A binder for this site on the TlpA family protein disulfide reductase from Bacillales faces mixed chemistry. Tryptophan, proline and aliphatic side chains lie beside hydroxyl groups and charges, and covering the oily parts risks stripping water from their polar neighbours without offering a partner in return.

The target sequence: MKRNSGFALIALAALLGWGWFTQEAAPEQETSQTVGTQRGNLAPDFSLMTAEGEAIRLSDLRGKKVIVNLWATWCPPCRAEIPDMQAFYEANKDNGVAILGVNLTATETSVENVAAFVKTYGMTFPVLLDVDKEVGSQFQAISIPTSYIIDSRGVIREKFIGPMDQEKMEKMISSLE

The starting design, a 63-residue helical minibinder: QSQEVLEERLAFIREYLKQYYKENGSPYMAESEIMEFIEDFDEESKAEFLRRVKEIRKELLAQ

Predicted starting complex, target first:
Amino acid sequence: MKRNSGFALIALAALLGWGWFTQEAAPEQETSQTVGTQRGNLAPDFSLMTAEGEAIRLSDLRGKKVIVNLWATWCPPCRAEIPDMQAFYEANKDNGVAILGVNLTATETSVENVAAFVKTYGMTFPVLLDVDKEVGSQFQAISIPTSYIIDSRGVIREKFIGPMDQEKMEKMISSLE
Amino acid sequence: QSQEVLEERLAFIREYLKQYYKENGSPYMAESEIMEFIEDFDEESKAEFLRRVKEIRKELLAQ
Repeated sequence: MKRNSGFALIALAALLGWGWFTQEAAPEQETSQTVGTQRGNLAPDFSLMTAEGEAIRLSDLRGKKVIVNLWATWCPPCRAEIPDMQAFYEANKDNGVAILGVNLTATETSVENVAAFVKTYGMTFPVLLDVDKEVGSQFQAISIPTSYIIDSRGVIREKFIGPMDQEKMEKMISSLE
Repeated sequence: QSQEVLEERLAFIREYLKQYYKENGSPYMAESEIMEFIEDFDEESKAEFLRRVKEIRKELLAQ
């Protein structure tokens, strides 16, 4: 009776087959993600210029956790948020986190005023000029500040209306996988 | 300020006043707080903005 070879092979094959069968790959995260501004949507892509003329595209930031912040210089709660957002940026910019400060430029007196404001307030994260209202409209920025918390795959994980402090930003980013 | 800038900023103040009204039971935010939204406007545009804010308050109270 061949008790050792036949039995061991059958047992191993069954265990390996069971492992393969029960480990049938969890469904890949859907590649047919809906584009939109709700939690779970793929964020609408955009490309905007900084005041210095650098073009930045949201989809080029895949692999990073991104905060898209819609704001204006004249917005008092936006101004109040800036020190904490700047501190958060400095603490996280080298750890796979990006901030895109999307300025609602159609509400601004001039681009020059935005550039001066950025310099005065010491904002060192990218400030993007939404001159044609494309991004503000796409992201439904009817109240500001509004922030979209976007994971490394470009999926919106949270929408936050109102100013955030650094602790809130840290919690939202640390909850992303 | 251009009429376009005025109208765009008025759209945002409307939403802010709606939220203020909901939270405080009154749409009568202090004028000094409203003026913070338009510190960069020339005097003619400030006067027109404030006039339009009065109209917005009337609309909110009528709802």

All structures and effects on binding here are computed from a model of the interface, and none is measured. Each variant is made by editing the best binder so far, called the reference, and is compared with it.

What happens with Val5→Asn + Arg9→Tyr + Glu15→Ser + Asp40→Asn? Val5 rests against target Glu108 and Glu15 against target Ile142. Arg9 lies on target Trp74 and hydrogen-bonds to the backbone of target Thr107, while Asp40 hydrogen-bonds to target Thr109. Predicted binding is far weaker, and the starting design remains the reference. No reliable bound structure emerges; disrupted hydrogen bonds may contribute, but the edits cannot be separated.

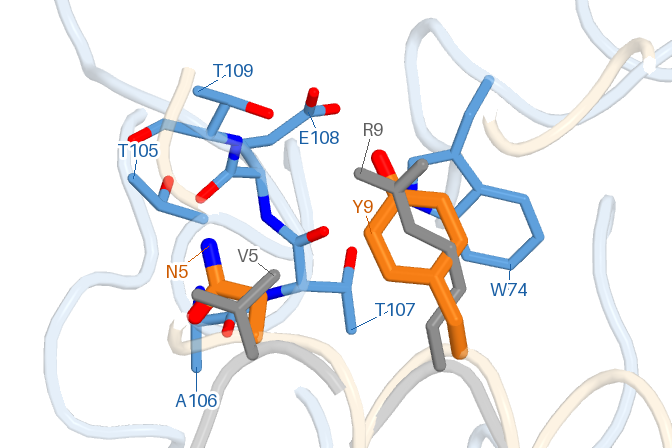
Arg9→Tyr and Val5→Asn laid onto the reference pose, with old side chains gray, new ones orange, and target residues, including Trp74, Thr107 and Glu108, blue. These views use one predicted model apiece and draw its polar contacts as dashes; the description keeps to bonds found in a majority of the models.

How does Glu8→Leu + Phe37→Trp fare? Glu8, in the first helix, touches target Ala106 and Thr107 and forms a salt bridge with target Lys133. Phe37, in the second, meets target Trp74 and Pro76. The modelled interface improves, and this becomes the reference. Both new side chains keep those neighbours, while binder Glu4 takes over the salt bridge and binder Phe41 reaches target Thr109. Leucine and the larger indole ring may each bury more nonpolar surface, though neither is tested alone.

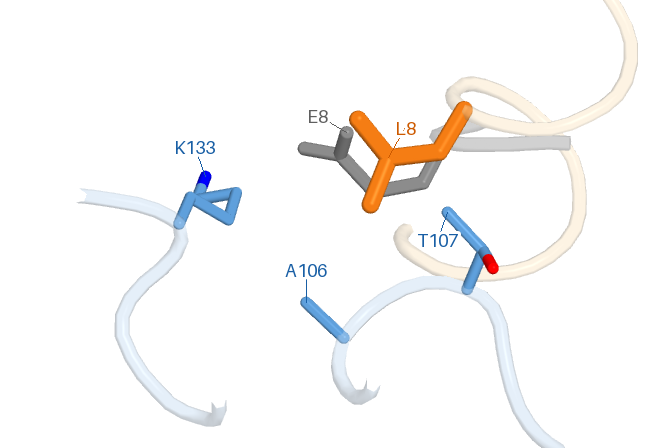
Glu8→Leu beside target Ala106, Thr107 and Lys133.

What does Glu4→Arg + Phe41→Asp do? Glu4 pairs with target Lys133, and Phe41 leans from a loop onto target Thr109. Predicted affinity is lower, so the edits are dropped. Neither replacement keeps a steady contact, and binder Asp40 and Phe12 lose target Thr109 and Ala141, respectively. New contacts from the second helix to target Cys75, Pro77 and Arg79 apparently do not compensate.

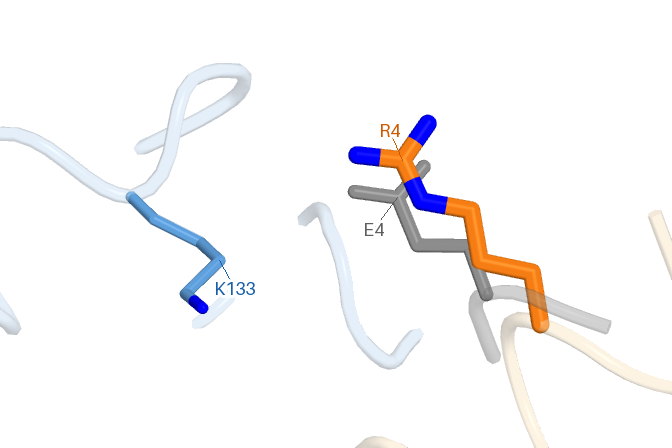
Glu4→Arg with target Lys133.

What follows from Arg9→Lys + Phe12→Tyr? Arg9 engages target Trp74 and Thr107, and Phe12 sits in a largely hydrophobic patch formed by target Trp74, Leu104, Thr107, Ala141, Ile142 and Ile144. Predicted binding is greatly reduced, and the reference stands. The binder cannot be placed with confidence. Lysine lacks arginine's flat guanidinium group and tyrosine adds a hydroxyl, so either could upset a close fit.

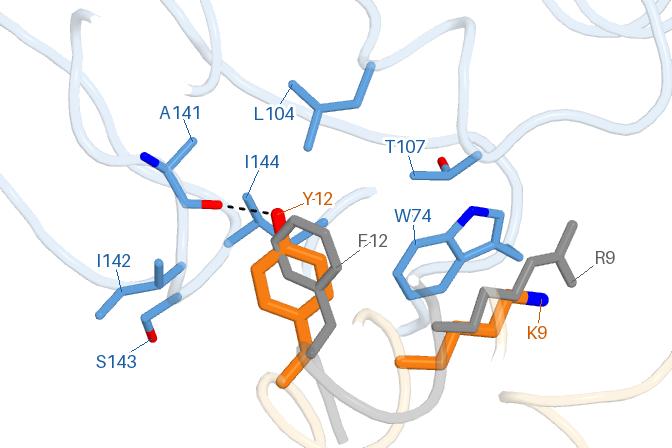
Phe12→Tyr and Arg9→Lys with target residues including Trp74, Thr107 and Ile142.

What about Gln1→Asp + Ala11→Gly + Tyr21→Lys + Met35→Leu? Of these, only Gln1 steadily touches the target, at Thr109. The variant is expected to be a stronger binder, and all four edits carry forward. None of the new residues holds a target contact, while binder Phe12 trades target Thr107 for Ser143. The contacts do not explain the gain.

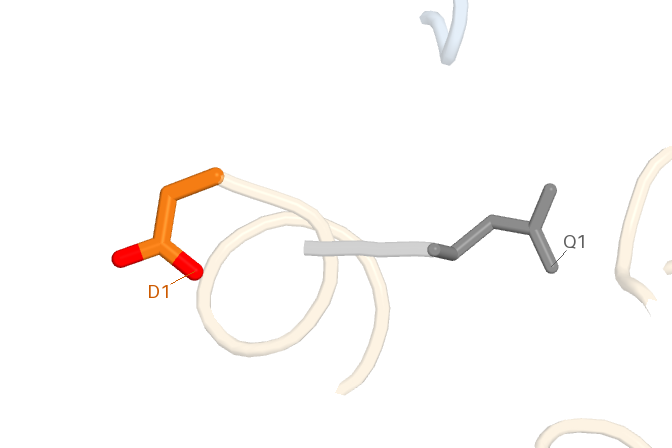
Gln1→Asp, with the old binder laid onto the new pose and no target residue close enough to draw.

How does the binder respond to Leu6→Ile + Leu61→Glu? These leucines, in the first and third helices, have no lasting target partner. Predicted binding is essentially unchanged, and the reference is kept. The replacements also stay clear of the target, which may be why they are tolerated.

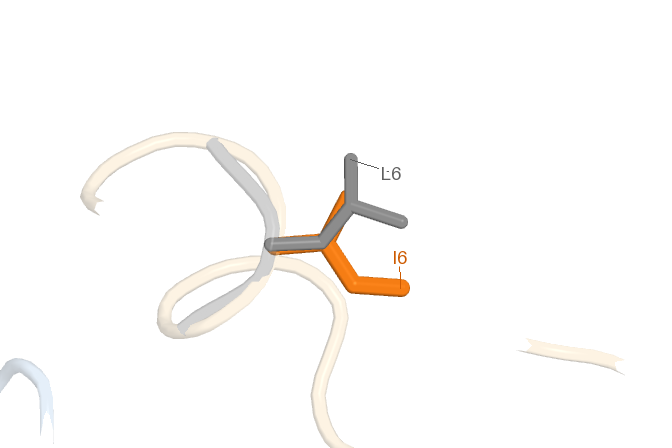
Leu6→Ile, with no target residue near enough to show.

What is the effect of Gln19→Leu + Ala30→Pro? Neither Gln19, in the first helix, nor Ala30, in a loop, steadily contacts the target. The modelled interface deteriorates, and the pair is set aside. The new residues also lack partners, but binder Phe12 loses target Ser143. An indirect effect is possible, such as proline restricting the loop.

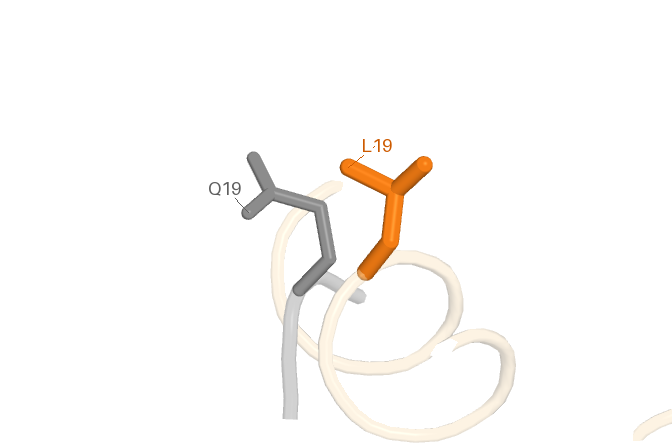
Gln19→Leu, with no target residue within drawing range.

What comes of Phe12→Pro + Asp40→Ala? Phe12 occupies the hydrophobic patch, and Asp40 touches and hydrogen-bonds to target Thr109. Predicted affinity is far lower, leaving the reference in place. No dependable pose is found. Proline removes the aromatic ring and may distort the helix, while alanine has no side-chain hydrogen bond to offer.

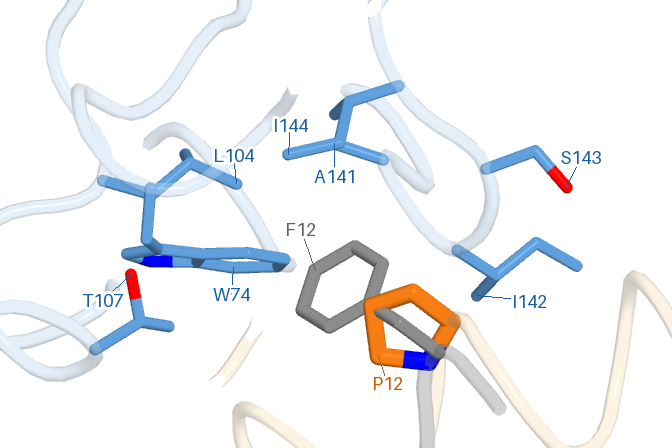
Phe12→Pro laid onto the reference pose, near target residues including Trp74, Leu104 and Ile144.

Where does Ile13→Met + Phe49→Tyr lead? Ile13, in the first helix, and Phe49, in the third, make no consistent target contact. Predicted binding is stronger, and this variant becomes the reference. The replacements do not engage the target either, but binder Trp37 now also reaches target Pro77. Altered packing within the binder might adjust how its helices meet the site.

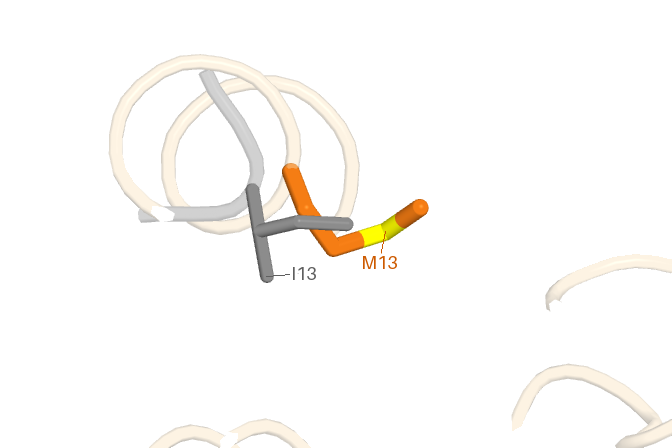
Ile13→Met, with no target residue close enough to appear.

How does Arg9→Phe + Phe12→Val + Trp37→Glu + Asp40→Gln compare? Arg9, Phe12 and Trp37 all touch target Trp74, and Asp40 bonds to target Thr109. This is expected to be a much weaker binder and is discarded. Its placement is uncertain. Replacing so much of the packing around target Trp74 is a plausible cause, though no single edit can be blamed.

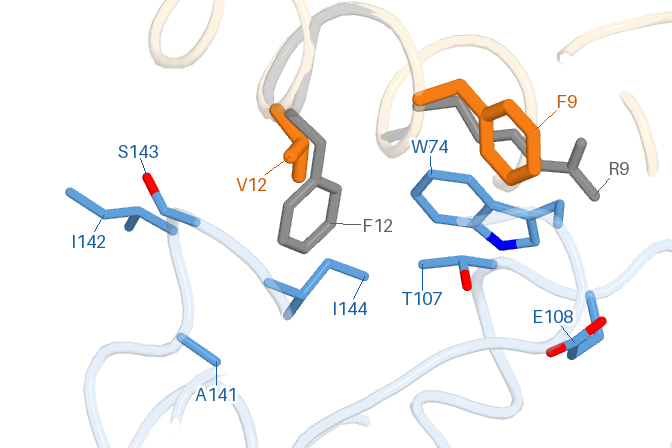
Phe12→Val and Arg9→Phe laid onto the reference pose, near target residues including Trp74, Thr107 and Ile142.

What results from Phe12→Tyr + Trp37→Phe + Glu39→Pro + Tyr49→Phe? Phe12 covers its patch, Trp37 spans target Trp74, Pro76 and Pro77, Glu39 grazes target Arg79, and Tyr49 has no steady partner. Predicted binding is reduced, so nothing carries forward. Tyr12 keeps most of the patch and hydrogen-bonds to the backbone of target Ala141. Phe37 does not reach target Pro77, although binder Tyr16 does, and Pro39 meets target Trp74. Added contacts need not make a better interface. Since tyrosine can be seated here, Lys9 may have contributed to the lost pose in the earlier Tyr12 variant.

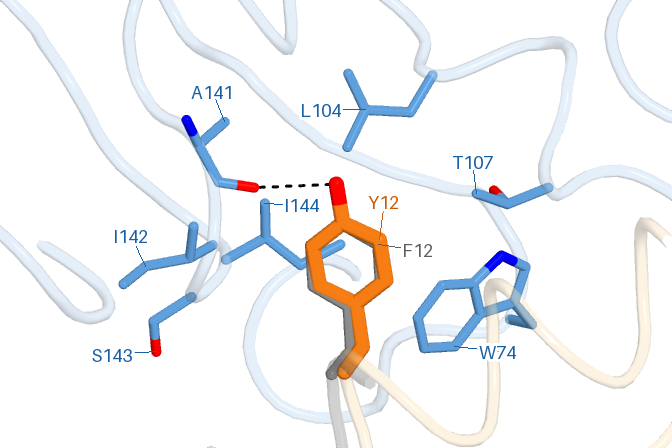
Phe12→Tyr among target residues including Trp74, Ala141 and Ile142.

What changes with Val5→Ala + Leu8→Glu + Trp37→Phe + Glu39→Ser? Val5 now rests on target Thr107, Leu8 on target Ala106, Thr107 and Lys133, and Trp37 on target Trp74, Pro76 and Pro77; Glu39 skims target Arg79. The modelled interface deteriorates sharply, and the reference holds. Ala5 keeps its contact, Ser39 has none, and Glu8 replaces binder Glu4 in the salt bridge. Phe37 misses target Pro77, and binder Asp40 loses its hydrogen bond. Undoing the earlier Leu8 and Trp37 pair probably accounts for part of the decline.

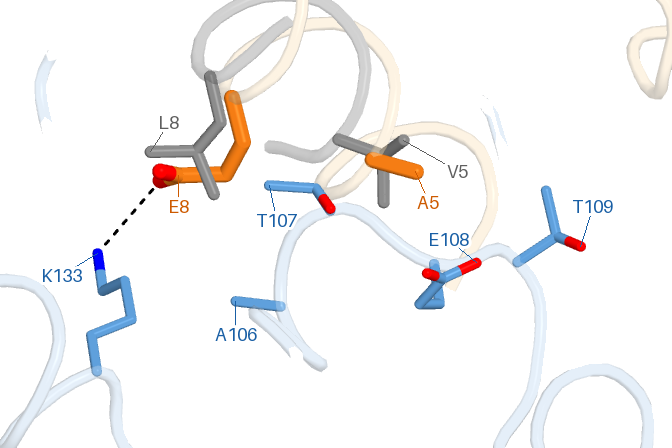
Leu8→Glu and Val5→Ala near target residues including Ala106, Thr107 and Lys133.

How does Glu15→Leu + Trp37→Pro turn out? Glu15 lies against target Ile142, and Trp37 covers target Trp74, Pro76 and Pro77. Predicted binding is much weaker, and both edits are left behind. Leu15 retains its neighbour, but Pro37 touches only target Pro76. Binder Glu36 gains packing there and a salt bridge to target Arg79. Losing the indole and straining the second helix seems the likelier cause, though it is not isolated.

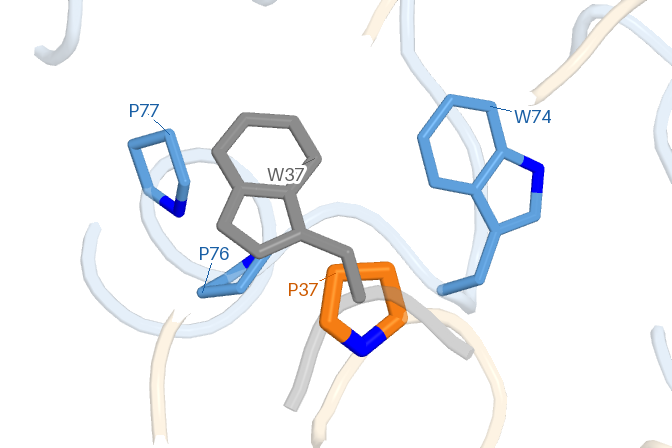
Trp37→Pro with target Trp74, Pro76 and Pro77.

What does Glu36→Asn + Asp40→Thr bring? Glu36 only brushes target Trp74, Pro76 and Arg79, whereas Asp40 hydrogen-bonds to target Thr109. Predicted affinity is much lower, so the reference stays. Asn36 touches target Pro76, and Thr40 does not keep the hydrogen bond. Binder Phe41 moves from target Thr109 to Trp74, while binder Asp1 bonds to target Thr109 and binder Glu39 pairs with target Arg79. The rearrangement suggests that Asp40 helps position its loop.

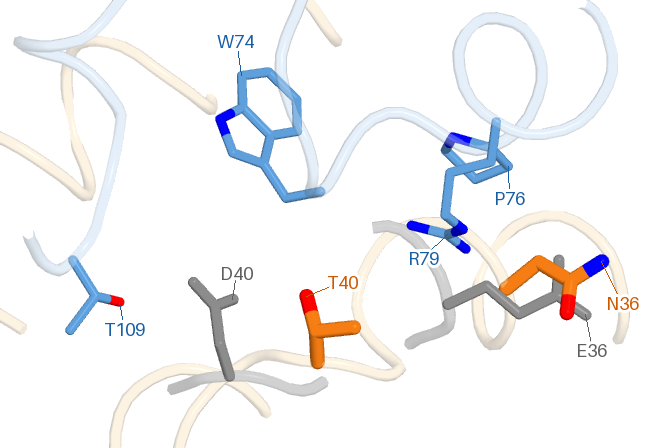
Glu36→Asn and Asp40→Thr with target Trp74, Pro76, Arg79 and Thr109.

And what of Glu4→Asn + Glu36→Arg? Glu4 forms the salt bridge with target Lys133, while Glu36 makes only glancing contacts. Predicted binding stays about level, and the edits are not adopted. Asn4 has no steady partner, and Arg36 rests on target Pro76, near the like charge of target Arg79. The salt bridge therefore looks dispensable, unless the two edits offset each other.

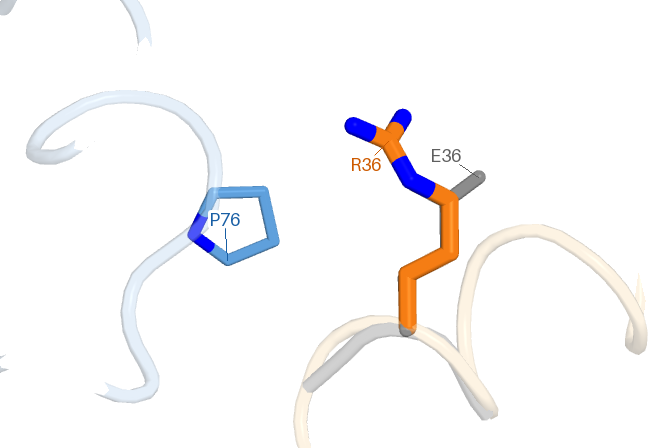
Glu36→Arg beside target Pro76.

How does Phe12→Ala + Glu36→Asn perform? Phe12 spans the hydrophobic patch, and Glu36 sits at the fringe of the interface. Predicted binding is greatly reduced, and the reference is retained. Ala12 reaches only target Trp74, binder Leu8 loses target Lys133, and the Asn36 backbone hydrogen-bonds to target Arg79. A methyl group probably leaves the patch underfilled, although Asn36 has now appeared in two large declines and may share responsibility.

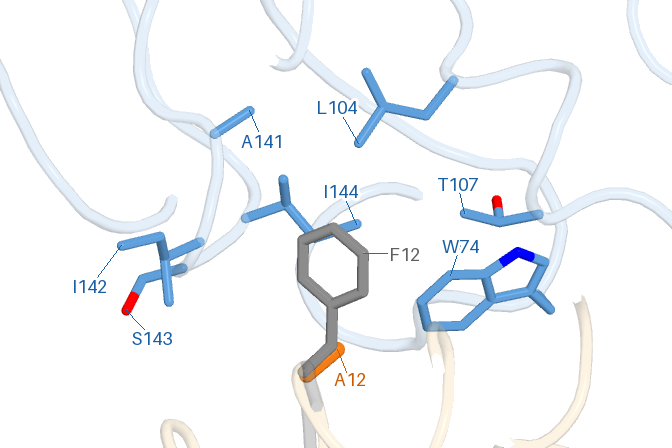
Phe12→Ala among target residues including Trp74, Leu104, Ile142 and Ile144.

What happens under Glu4→Gln + Val5→Ser? Glu4 pairs with target Lys133, and Val5 touches target Thr107. The variant is expected to be a weaker binder and is not kept. Gln4 merely grazes target Ala106 and Lys133, while Ser5 hydrogen-bonds to the backbone of target Thr107. Because losing the salt bridge is tolerated in the Asn4 variant, the loss of valine's nonpolar packing may matter more.

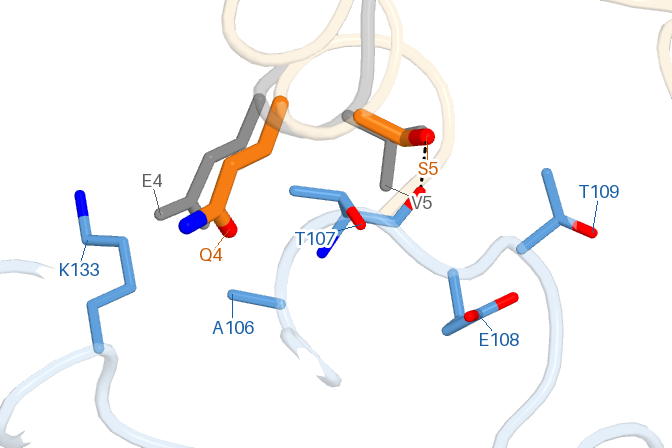
Val5→Ser and Glu4→Gln near target residues including Ala106, Thr107 and Lys133.

What is the outcome of Leu8→Lys + Glu36→Gln? Leu8 lies against target Ala106, Thr107 and Lys133, and Glu36 touches the target only lightly. Predicted affinity is lower, and the reference is unchanged. Lys8 keeps only target Ala106, binder Glu4 loses its salt bridge, and the Gln36 backbone bonds to target Arg79. Repulsion from target Lys133 and poorer packing are reasonable explanations.

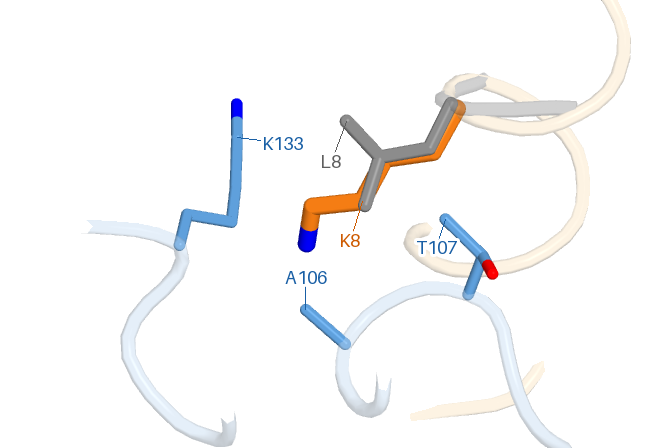
Leu8→Lys with target Ala106, Thr107 and Lys133.

The best design overall carries Gln1→Asp + Glu8→Leu + Ala11→Gly + Ile13→Met + Tyr21→Lys + Met35→Leu + Phe37→Trp + Phe49→Tyr. Its predicted binding is far stronger than that of the starting design, and its interface is modelled with confidence.

Its sequence: DSQEVLELRLGFMREYLKQYKKENGSPYMAESEILEWIEDFDEESKAEYLRRVKEIRKELLAQ

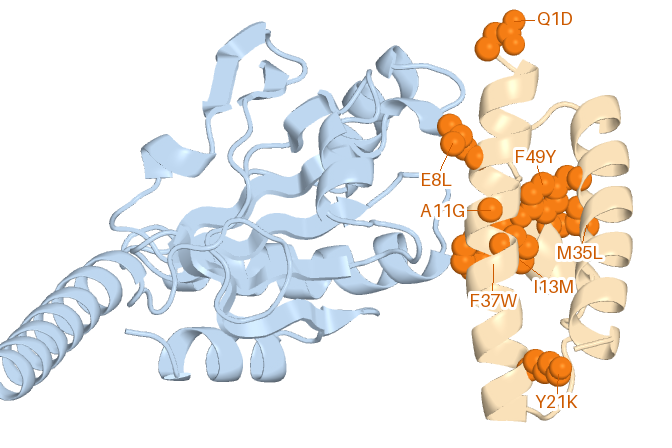
The whole final complex, with the target pale blue, the binder pale orange, and side chains that differ from the start as orange spheres.

The predictions favor a binder that surrounds target Trp74 and covers the nonpolar surfaces beside it, although every variant combines edits, so individual roles remain inferences. On the binder, this means phenylalanine at 12 for the hydrophobic patch, tryptophan at 37 to reach target Pro76 and Pro77, and arginine at 9 to combine packing with a hydrogen bond to the backbone of target Thr107. Nonpolar Val5 and Leu8 suit the surface around target Thr107, while Asp40 and Phe41 appear to hold their loop against target Thr109. The salt bridge from binder Glu4 seems less important, and positions with no target contact can still matter.

The predictions disfavor variants with a small side chain at binder position 12, proline at 12 or 37, a charge at 8, or a replacement for Arg9 or Asp40. They also caution against trading established nonpolar packing for an extra hydrogen bond or salt bridge.